Editing a nanobody against an Fe-S metabolism protein

The target is an Fe-S metabolism associated domain-containing protein from Verrucomicrobiota, possibly a single domain of it. The site is mostly helical, with hydrophobic patches among charged side chains. Nothing here is measured: all structures and effects on binding are computed.

Target sequence: MSLDEKQQSLIDDLNIIHDPHERLNAVVSRGHVLKLEDAHKVEANLVPGCVSRVWLHGELVERRTRFICDAESPMVKGLAALLCELYSDADPAEAAVVEPRVWEACGFTKMLSPTRLNGLANMRHGIRAMASQFITSNSSH

Starting nanobody: DVQLQASGGGSVQAGGSLRLSCVASQNIFFFFLTGWYRQVPGSQRERVALILGPREFGAGSVEGRFTISRDNAKNSIYLQMNNLKPEDSAVYYCRAYSIRFYWGQGTQVTVSS

Predicted complex (target, then binder):
């Protein structure tokens, strides 16, 4: 499954829920399953532009991406988890170029503050930068 | 690595009931985007029922006849199918989501007139 197909499947499933507020609640309710090891809760992993702290860690596992995050706010934690899960188990080349459509397509953009939208954009920027770096590492022998 | 095993299919007469089960090999907590799909030969898989966080949703075409439920202690979900019709005959698959989508092997449901 391509990353774009994966994202479309997530969007289609979430949009079974007619009410965008219920869609957002479904995403946020999963925030507590997110667990980042304390070793990765360091300043270098902080996502800039967030009111509460958000950490993002990325690595390659068998030449596939793995992104893990954590956040102090339960709402942010759920949103961050969805984004990290979307871009995990992907080809780094796809993770570097495929943009998140889920916020607009699920009606979340109008419900989130500008600060939260900026935080999510900064998370995407961090994911893109790490994925681009992973492409170089995957090509090396 | 999550493995899903679906069971409980079989043959029933129209108007009958069946209960499908799906057990996960690992704890896939908080059954998000987890549910049941069905497929007849030559068609795409059709969503039947889905768990979306704290909420459970059924497809409109089977609403009122099919109920999804969960038992977190047993890493299991269920599909109770009542008032079965011949058009419900299909292979039923369970699906789960954790960084990727996982599918069960399917269980055949056959409803005769």
């Amino acid at each position: 499954m391509s990353l774009d197909e994966k994202q479309q499947s997530l969007i289609d499933d979430l949009n079974i829920i007619h009410d965008p507020h219920e869609r957002l609640n479904a995403v946020v309710s999963r925030g507590h399953v997110l667990k980042l090891e304390d070793a990765h809760k360091v300043e270098a992993n902080l996502v800039p532009g967030c009111v509460s702290r958000v950490w993002l860690h990325g690595e390659l596992v068998e030449r596939r991406t793995r992104f893990i995050c954590d956040a102090e706010s339960p709402m942010v934690k759920g949103l961050a988890a969805l984004l990290c899960e979307l871009y995990s188990d992907a080809d780094p080349a796809e993770a570097a170029v495929v943009e998140p459509r889920v916020w607009e397509a699920c009606g979340f953009t109008k419900m989130l503050s500008p600060t939260r939208l900026n935080g999510l954009a900064n998370m995407r920027h961090g994911i893109r930068a790490m994925a681009s770096q992973f492409i170089t590492s995957n090509s090396s022998h | 690595d999550v493995q899903l095993q679906a069971s409980g299919g079989g043959s029933v007469q129209a108007g009958g009931s069946l209960r499908l089960s799906c057990v996960a090999s690992q704890n896939i907590f908080f059954f998000f985007l987890t549910g049941w799909y069905r497929q007849v030969p030559g068609s795409q898989r059709e969503r039947v029922a889905l768990i979306l966080g704290p909420r459970e949703f059924g497809a409109g075409s089977v609403e009122g006849r099919f109920t999804i439920s969960r038992d977190n202690a047993k890493n299991s979900i269920y599909l109770q199918m009542n008032n079965l019709k011949p058009e419900d005959s299909a292979v039923y698959y369970c699906r789960a989501y954790s960084i990727r989508f996982y599918w069960g092997q399917g269980t055949q449901v056959t409803v005769s007139s």

Numbering runs sequentially along each chain, without an antibody scheme. Positions always refer to the binder, and labels such as D13 to the target. Each variant is made from, and compared with, the best design so far, called the reference.

1. What comes of F to W at position 30, F to Y at 32 and F to D at 57? Position 30 has no steady contact, while 32 rests on L14 and R30, and 57 on I17. The variant scores far below the reference, with no reliable pose. A charge beside nonpolar I17 may be costly, though the edits cannot be separated.

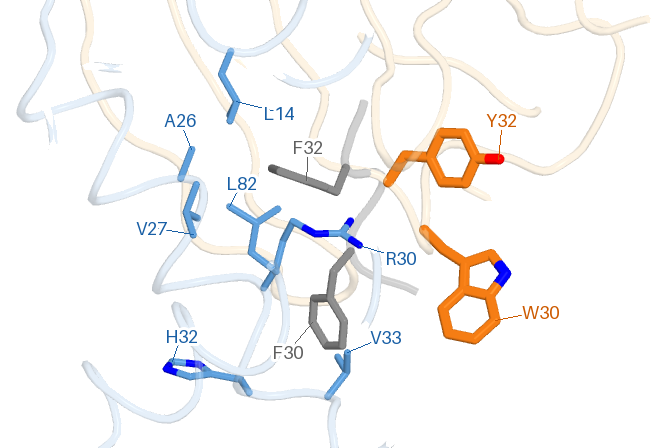
F to W at 30 and F to Y at 32 near target L14, V27 and R30, with old side chains gray, new ones orange and target residues blue. Each close-up shows one of several predicted models, with close polar atoms joined by dashes; the discussion ignores those that don't recur across predictions.

2. How do F to K at position 57 and Y to N at 97 fare? The old rings lie against I17 and against L10 and E85, respectively. Predicted affinity is far lower, and the model finds no convincing complex. Both edits remove aromatic surface that probably covers hydrophobic patches.

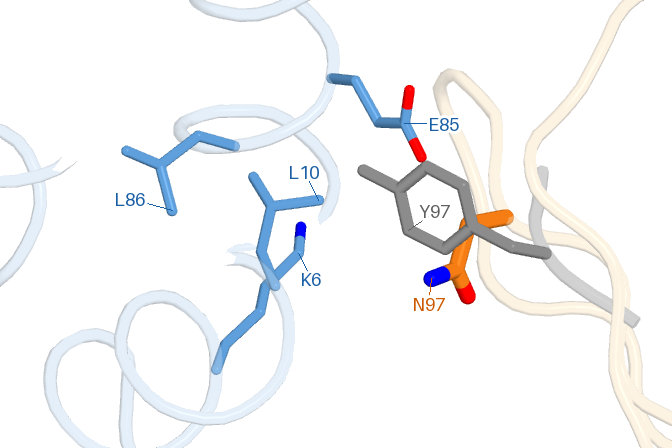
Y to N at 97, with target K6, L10, E85 and L86.

3. What about F to N at position 30 and I to G at 99? Position 30 holds no steady contact; 99 touches R66 and S88 and hydrogen-bonds to K6 through its backbone. This variant ranks better and becomes the reference. The asparagine grazes R30, the glycine backbone bonds to both K6 and E85, and tyrosine 97 gains a bond to the E85 backbone. Glycine may let CDR3 settle closer, although either edit could be responsible.

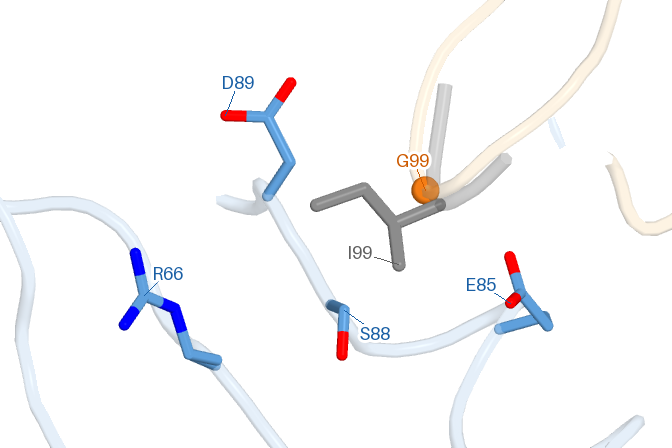
I to G at 99, with target R66, E85, S88 and D89.

4. What follows from F to W at position 29 and F to L at 101? The first phenylalanine meets V33, and the second spans M1, K6, S9 and L10. The result is a far poorer predicted binder. Tryptophan makes no lasting contact and leucine keeps only M1, suggesting that it lacks the ring's reach along the first helix.

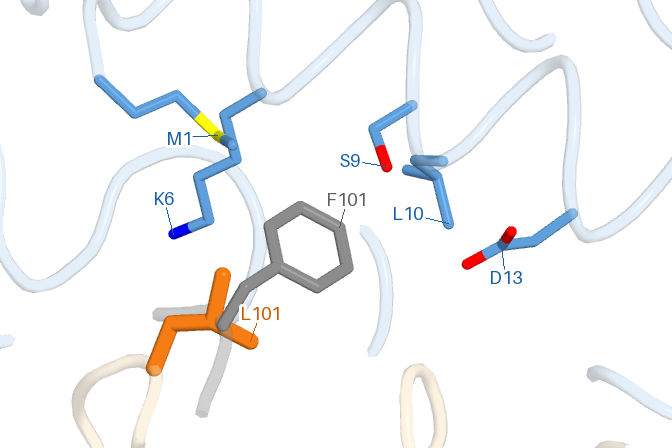
F to L at 101, with target M1, K6, S9 and L10.

5. Where do F to M at position 29, L to F at 33, F to W at 57 and Y to P at 97 lead? Position 29 touches V33, 33 touches D13, 57 covers I17, E22 and A26, and 97 meets K6, L10 and E85. The variant is predicted to bind far worse and cannot be placed reliably. Proline is one suspect, since it removes a well-connected ring and constrains the backbone.

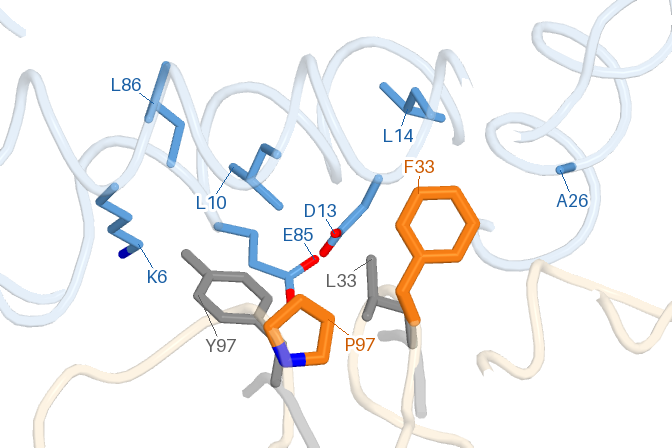
L to F at 33 and Y to P at 97, with target K6, L10, D13 and E85.

6. How does the design take F to R at position 32, F to Y at 57, R to G at 100 and F to L at 101? Position 32 contacts R30, L82 and E85; 57 covers I17, E22 and A26; 100 forms a salt bridge with D89; and 101 spans M1, K6, S9 and L10. It ranks far worse. The new arginine pairs with E85 but sits near positive R30, tyrosine loses E22, the D89 bridge disappears, and leucine again reaches only M1. Repulsion and lost contacts plausibly outweigh the new pairing.

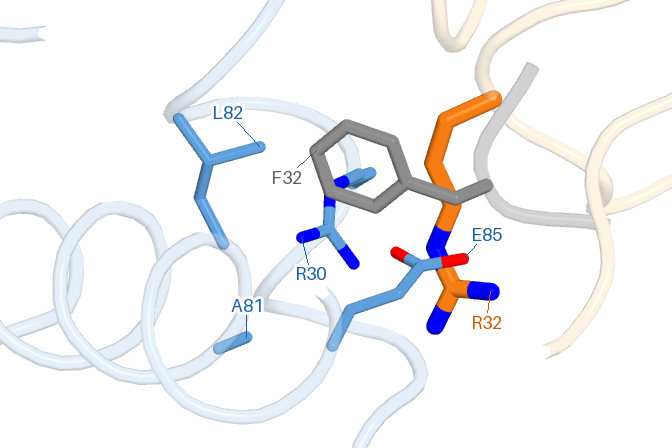
F to R at 32, with target R30, L82 and E85.

7. What happens with F to Y at position 31, A to S at 59 and S to Q at 98? The backbone at 31 bonds to R30, 59 touches I16, and 98 skims E85. Predicted affinity is far lower. Tyrosine rests on R30 without that bond, serine leaves I16, and glutamine still only skims E85. These modest losses do not readily explain so large a drop.

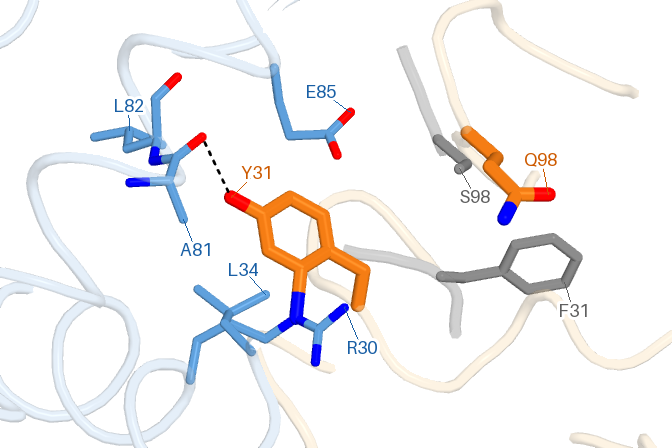
F to Y at 31 and S to Q at 98, with target R30, L34 and E85.

8. What results from F to L at position 32, L to V at 33 and F to Y at 101? Position 32 contacts R30, L82 and E85, 33 touches D13, and 101 spans M1, K6, S9 and L10. The variant scores above the reference and replaces it. Leucine meets V27 and R30, valine stays on D13, and tyrosine hydrogen-bonds to D13 and the backbones of S9 and L10. Positions 37, 47 and 50 give up contacts with D13. Adding a hydroxyl while keeping the ring is a likely benefit, but it is not isolated.

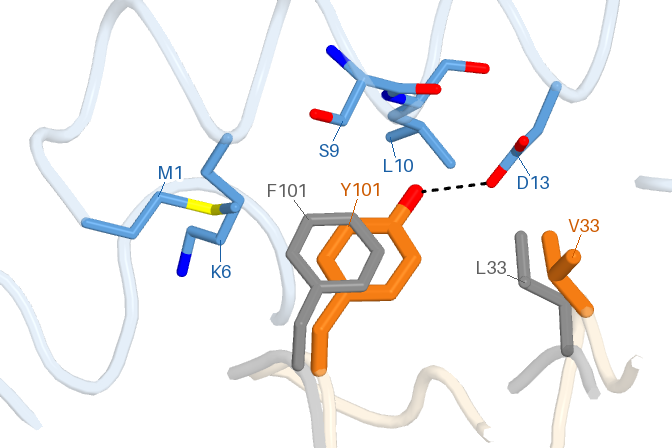
F to Y at 101 and L to V at 33, with target K6, S9, L10 and D13.

9. What about F to Y at position 29, L to Y at 32, G to H at 53 and G to D at 99? Position 29 rests on V33 and 32 on V27 and R30; 53 brushes A26, and 99 bonds to K6. This is a far poorer predicted binder. Tyrosine 32 adds L10 and L82 and the K6 bond survives, while 29 and 53 make only glancing contacts. The contacts leave the drop unexplained, though aspartate near acidic E85 and D89 might contribute.

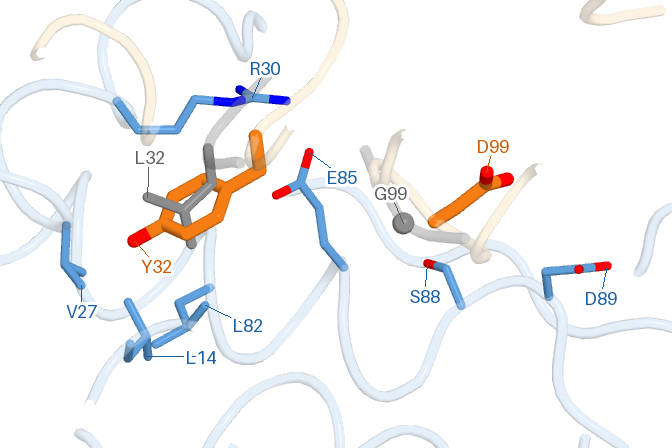
L to Y at 32 and G to D at 99, with target V27, R30, E85 and D89.

10. How do N to G at position 30, V to R at 33, G to Y at 53 and F to Y at 57 fare? The backbone at 30 bonds to R30, 33 touches D13, 53 brushes A26, and 57 covers I16 and I17. They rank far worse together. Arginine bridges to D13, tyrosine 53 reaches V33 and 57 keeps its partners, but the R30 bond goes and 97 leaves L10. The long arginine may crowd its neighbours.

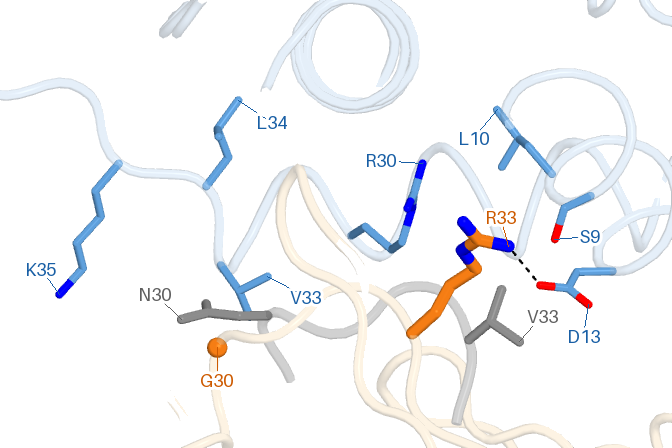
V to R at 33 and N to G at 30, with target L10, D13, R30 and V33.

11. What comes of V to S at position 33, L to P at 50, R to M at 95 and R to H at 100? Position 33 touches D13 and 50 touches I16, while the arginines bridge to D13 and D89, respectively. The variant scores far below the reference. Its pose shifts, with serine bonding to E85, proline on D13, histidine on R66 and methionine without a steady partner. Losing both salt bridges may unseat the binder.

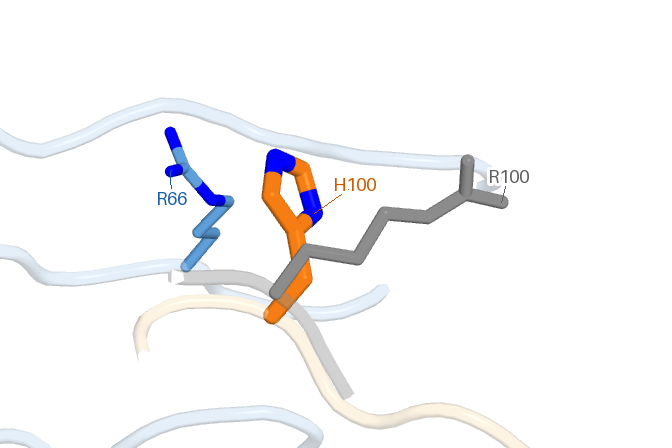
R to H at 100 beside target R66, with the old binder laid onto the new pose.

12. What follows from F to E at position 31 and G to D at 53? The old residues only graze R30 and A26, respectively. Predicted affinity is far lower. Glutamate gains a salt bridge and a backbone bond to R30 but lies near negative E85, and aspartate just brushes R30. Repulsion, with lost packing on V33, I16 and A26, probably cancels the gain.

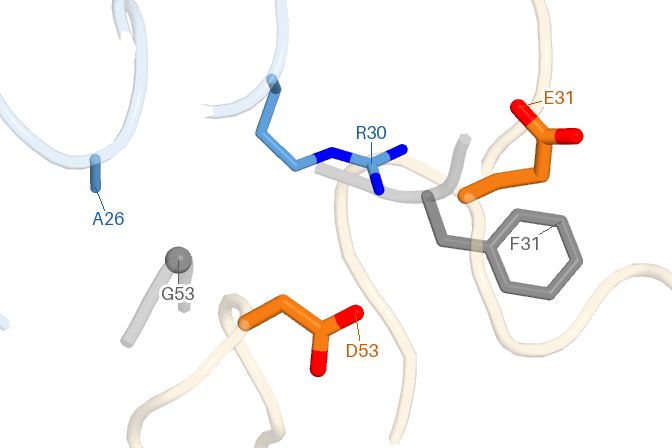
F to E at 31 and G to D at 53, with target A26 and R30.

13. Where do L to R at position 32 and Y to L at 101 lead? The leucine sits on V27 and R30, and the tyrosine packs along the first helix, bonding to S9, L10 and D13. The design is predicted to bind far worse, with no dependable pose. Positive charge near R30 and loss of the tyrosine's bonds could both matter.

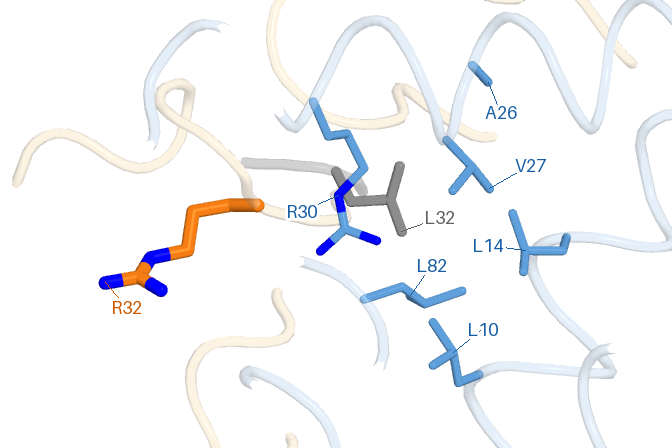
L to R at 32, with target L14, V27, R30 and L82.

14. What happens with L to H at position 52 and R to K at 100? The leucine lies against D13, L14 and I17, and the arginine bridges to D89. The pair ranks far worse. Histidine keeps those neighbours and bonds to the D13 backbone, while lysine touches D89 without a salt bridge. A polar ring may suit L14 and I17 poorly, and lysine may not reproduce arginine's pairing geometry.

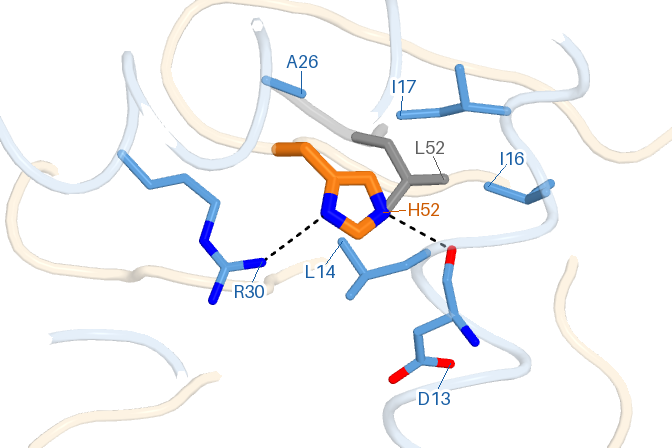
L to H at 52, with target D13, L14 and I17.

15. What results from F to S at position 29, G to L at 53, P to G at 54 and E to P at 56? Position 29 rests on V33, 53 brushes A26, 54 lies against A26, and 56 has no steady partner. The variant is a better predicted binder and becomes the reference. Leucine packs against A26, V27 and R30; the other new residues make no lasting contact. Asparagine 30 gains a bond to the K35 backbone and leucine 32 reaches L10, though arginine 100 nears positive R64. Filling the space by V27 probably helps, perhaps aided by a reshaped CDR2.

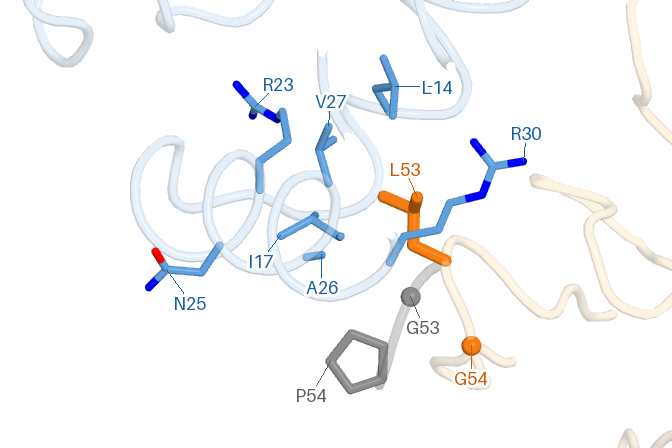
G to L at 53 and P to G at 54, with target A26, V27 and R30.

16. How does the design take N to V at position 30, L to F at 52, L to M at 53 and Y to P at 101? Position 30 bonds to R30 and K35; 52 covers D13, L14 and I17; 53 covers A26, V27 and R30; and 101 bonds to S9, L10 and D13. It scores far below the reference and yields no trustworthy complex. Losing the tyrosine's bonds is one plausible cause among several.

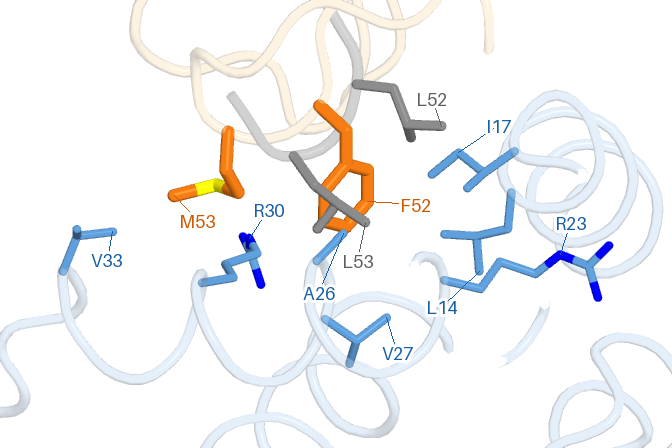
L to F at 52 and L to M at 53, with target L14, I17, A26 and V27.

17. What about F to Y at position 31, L to K at 32, R to T at 95 and Y to R at 97? Position 31 grazes R30, 32 sits on L10 and R30, and 95 grazes S9 and D13; 97 packs on K6, L10 and E85 and bonds to the E85 and L86 backbones. Predicted affinity is far lower, and the pose is uncertain. Two new positive charges near K6, L10 and R30 probably fit badly.

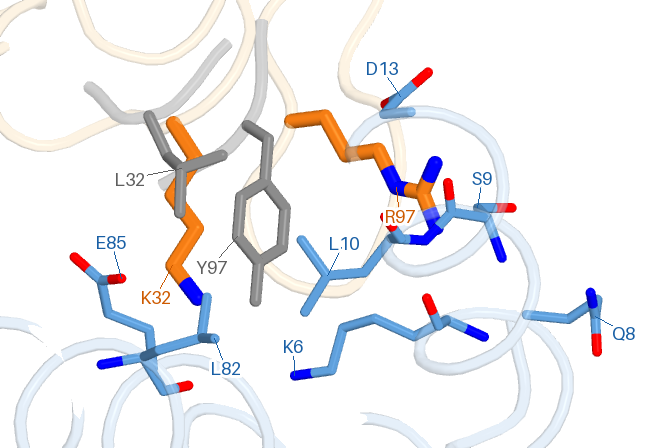
Y to R at 97 and L to K at 32 near target K6, L10 and E85, with the variant laid onto the earlier design's pose.

The best design is variant 15, which also carries the edits of variants 3 and 8. It ranks far better than the start, and its modelled interface is confident.

Final nanobody: DVQLQASGGGSVQAGGSLRLSCVASQNISNFLVTGWYRQVPGSQRERVALILLGRPFGAGSVEGRFTISRDNAKNSIYLQMNNLKPEDSAVYYCRAYSGRYYWGQGTQVTVSS

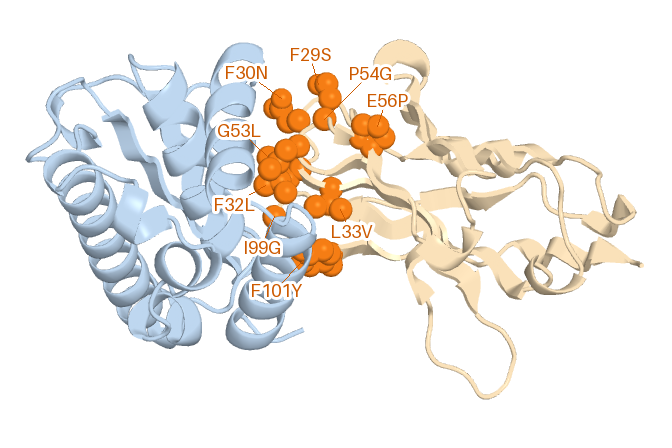
The final complex, with the target pale blue, the binder pale orange and side chains that differ from the start as orange spheres.

Because edits always come in groups, preferences at single positions are inferences. In CDR3, the predictions favor tyrosines at 97 and 101, which pack around K6 and L10 while hydrogen-bonding, glycine at 99, and arginine at 100 facing D89. Elsewhere they favor leucines at 32, 52 and 53 for the surface around L10, L14 and V27, valine at 33, phenylalanine at 57 over I16 and I17, and asparagine at 30 near K35. They disfavor removing either CDR3 tyrosine ring, putting positive charge at 32 beside R30, and gaining a salt bridge at the cost of packing or a nearby like charge.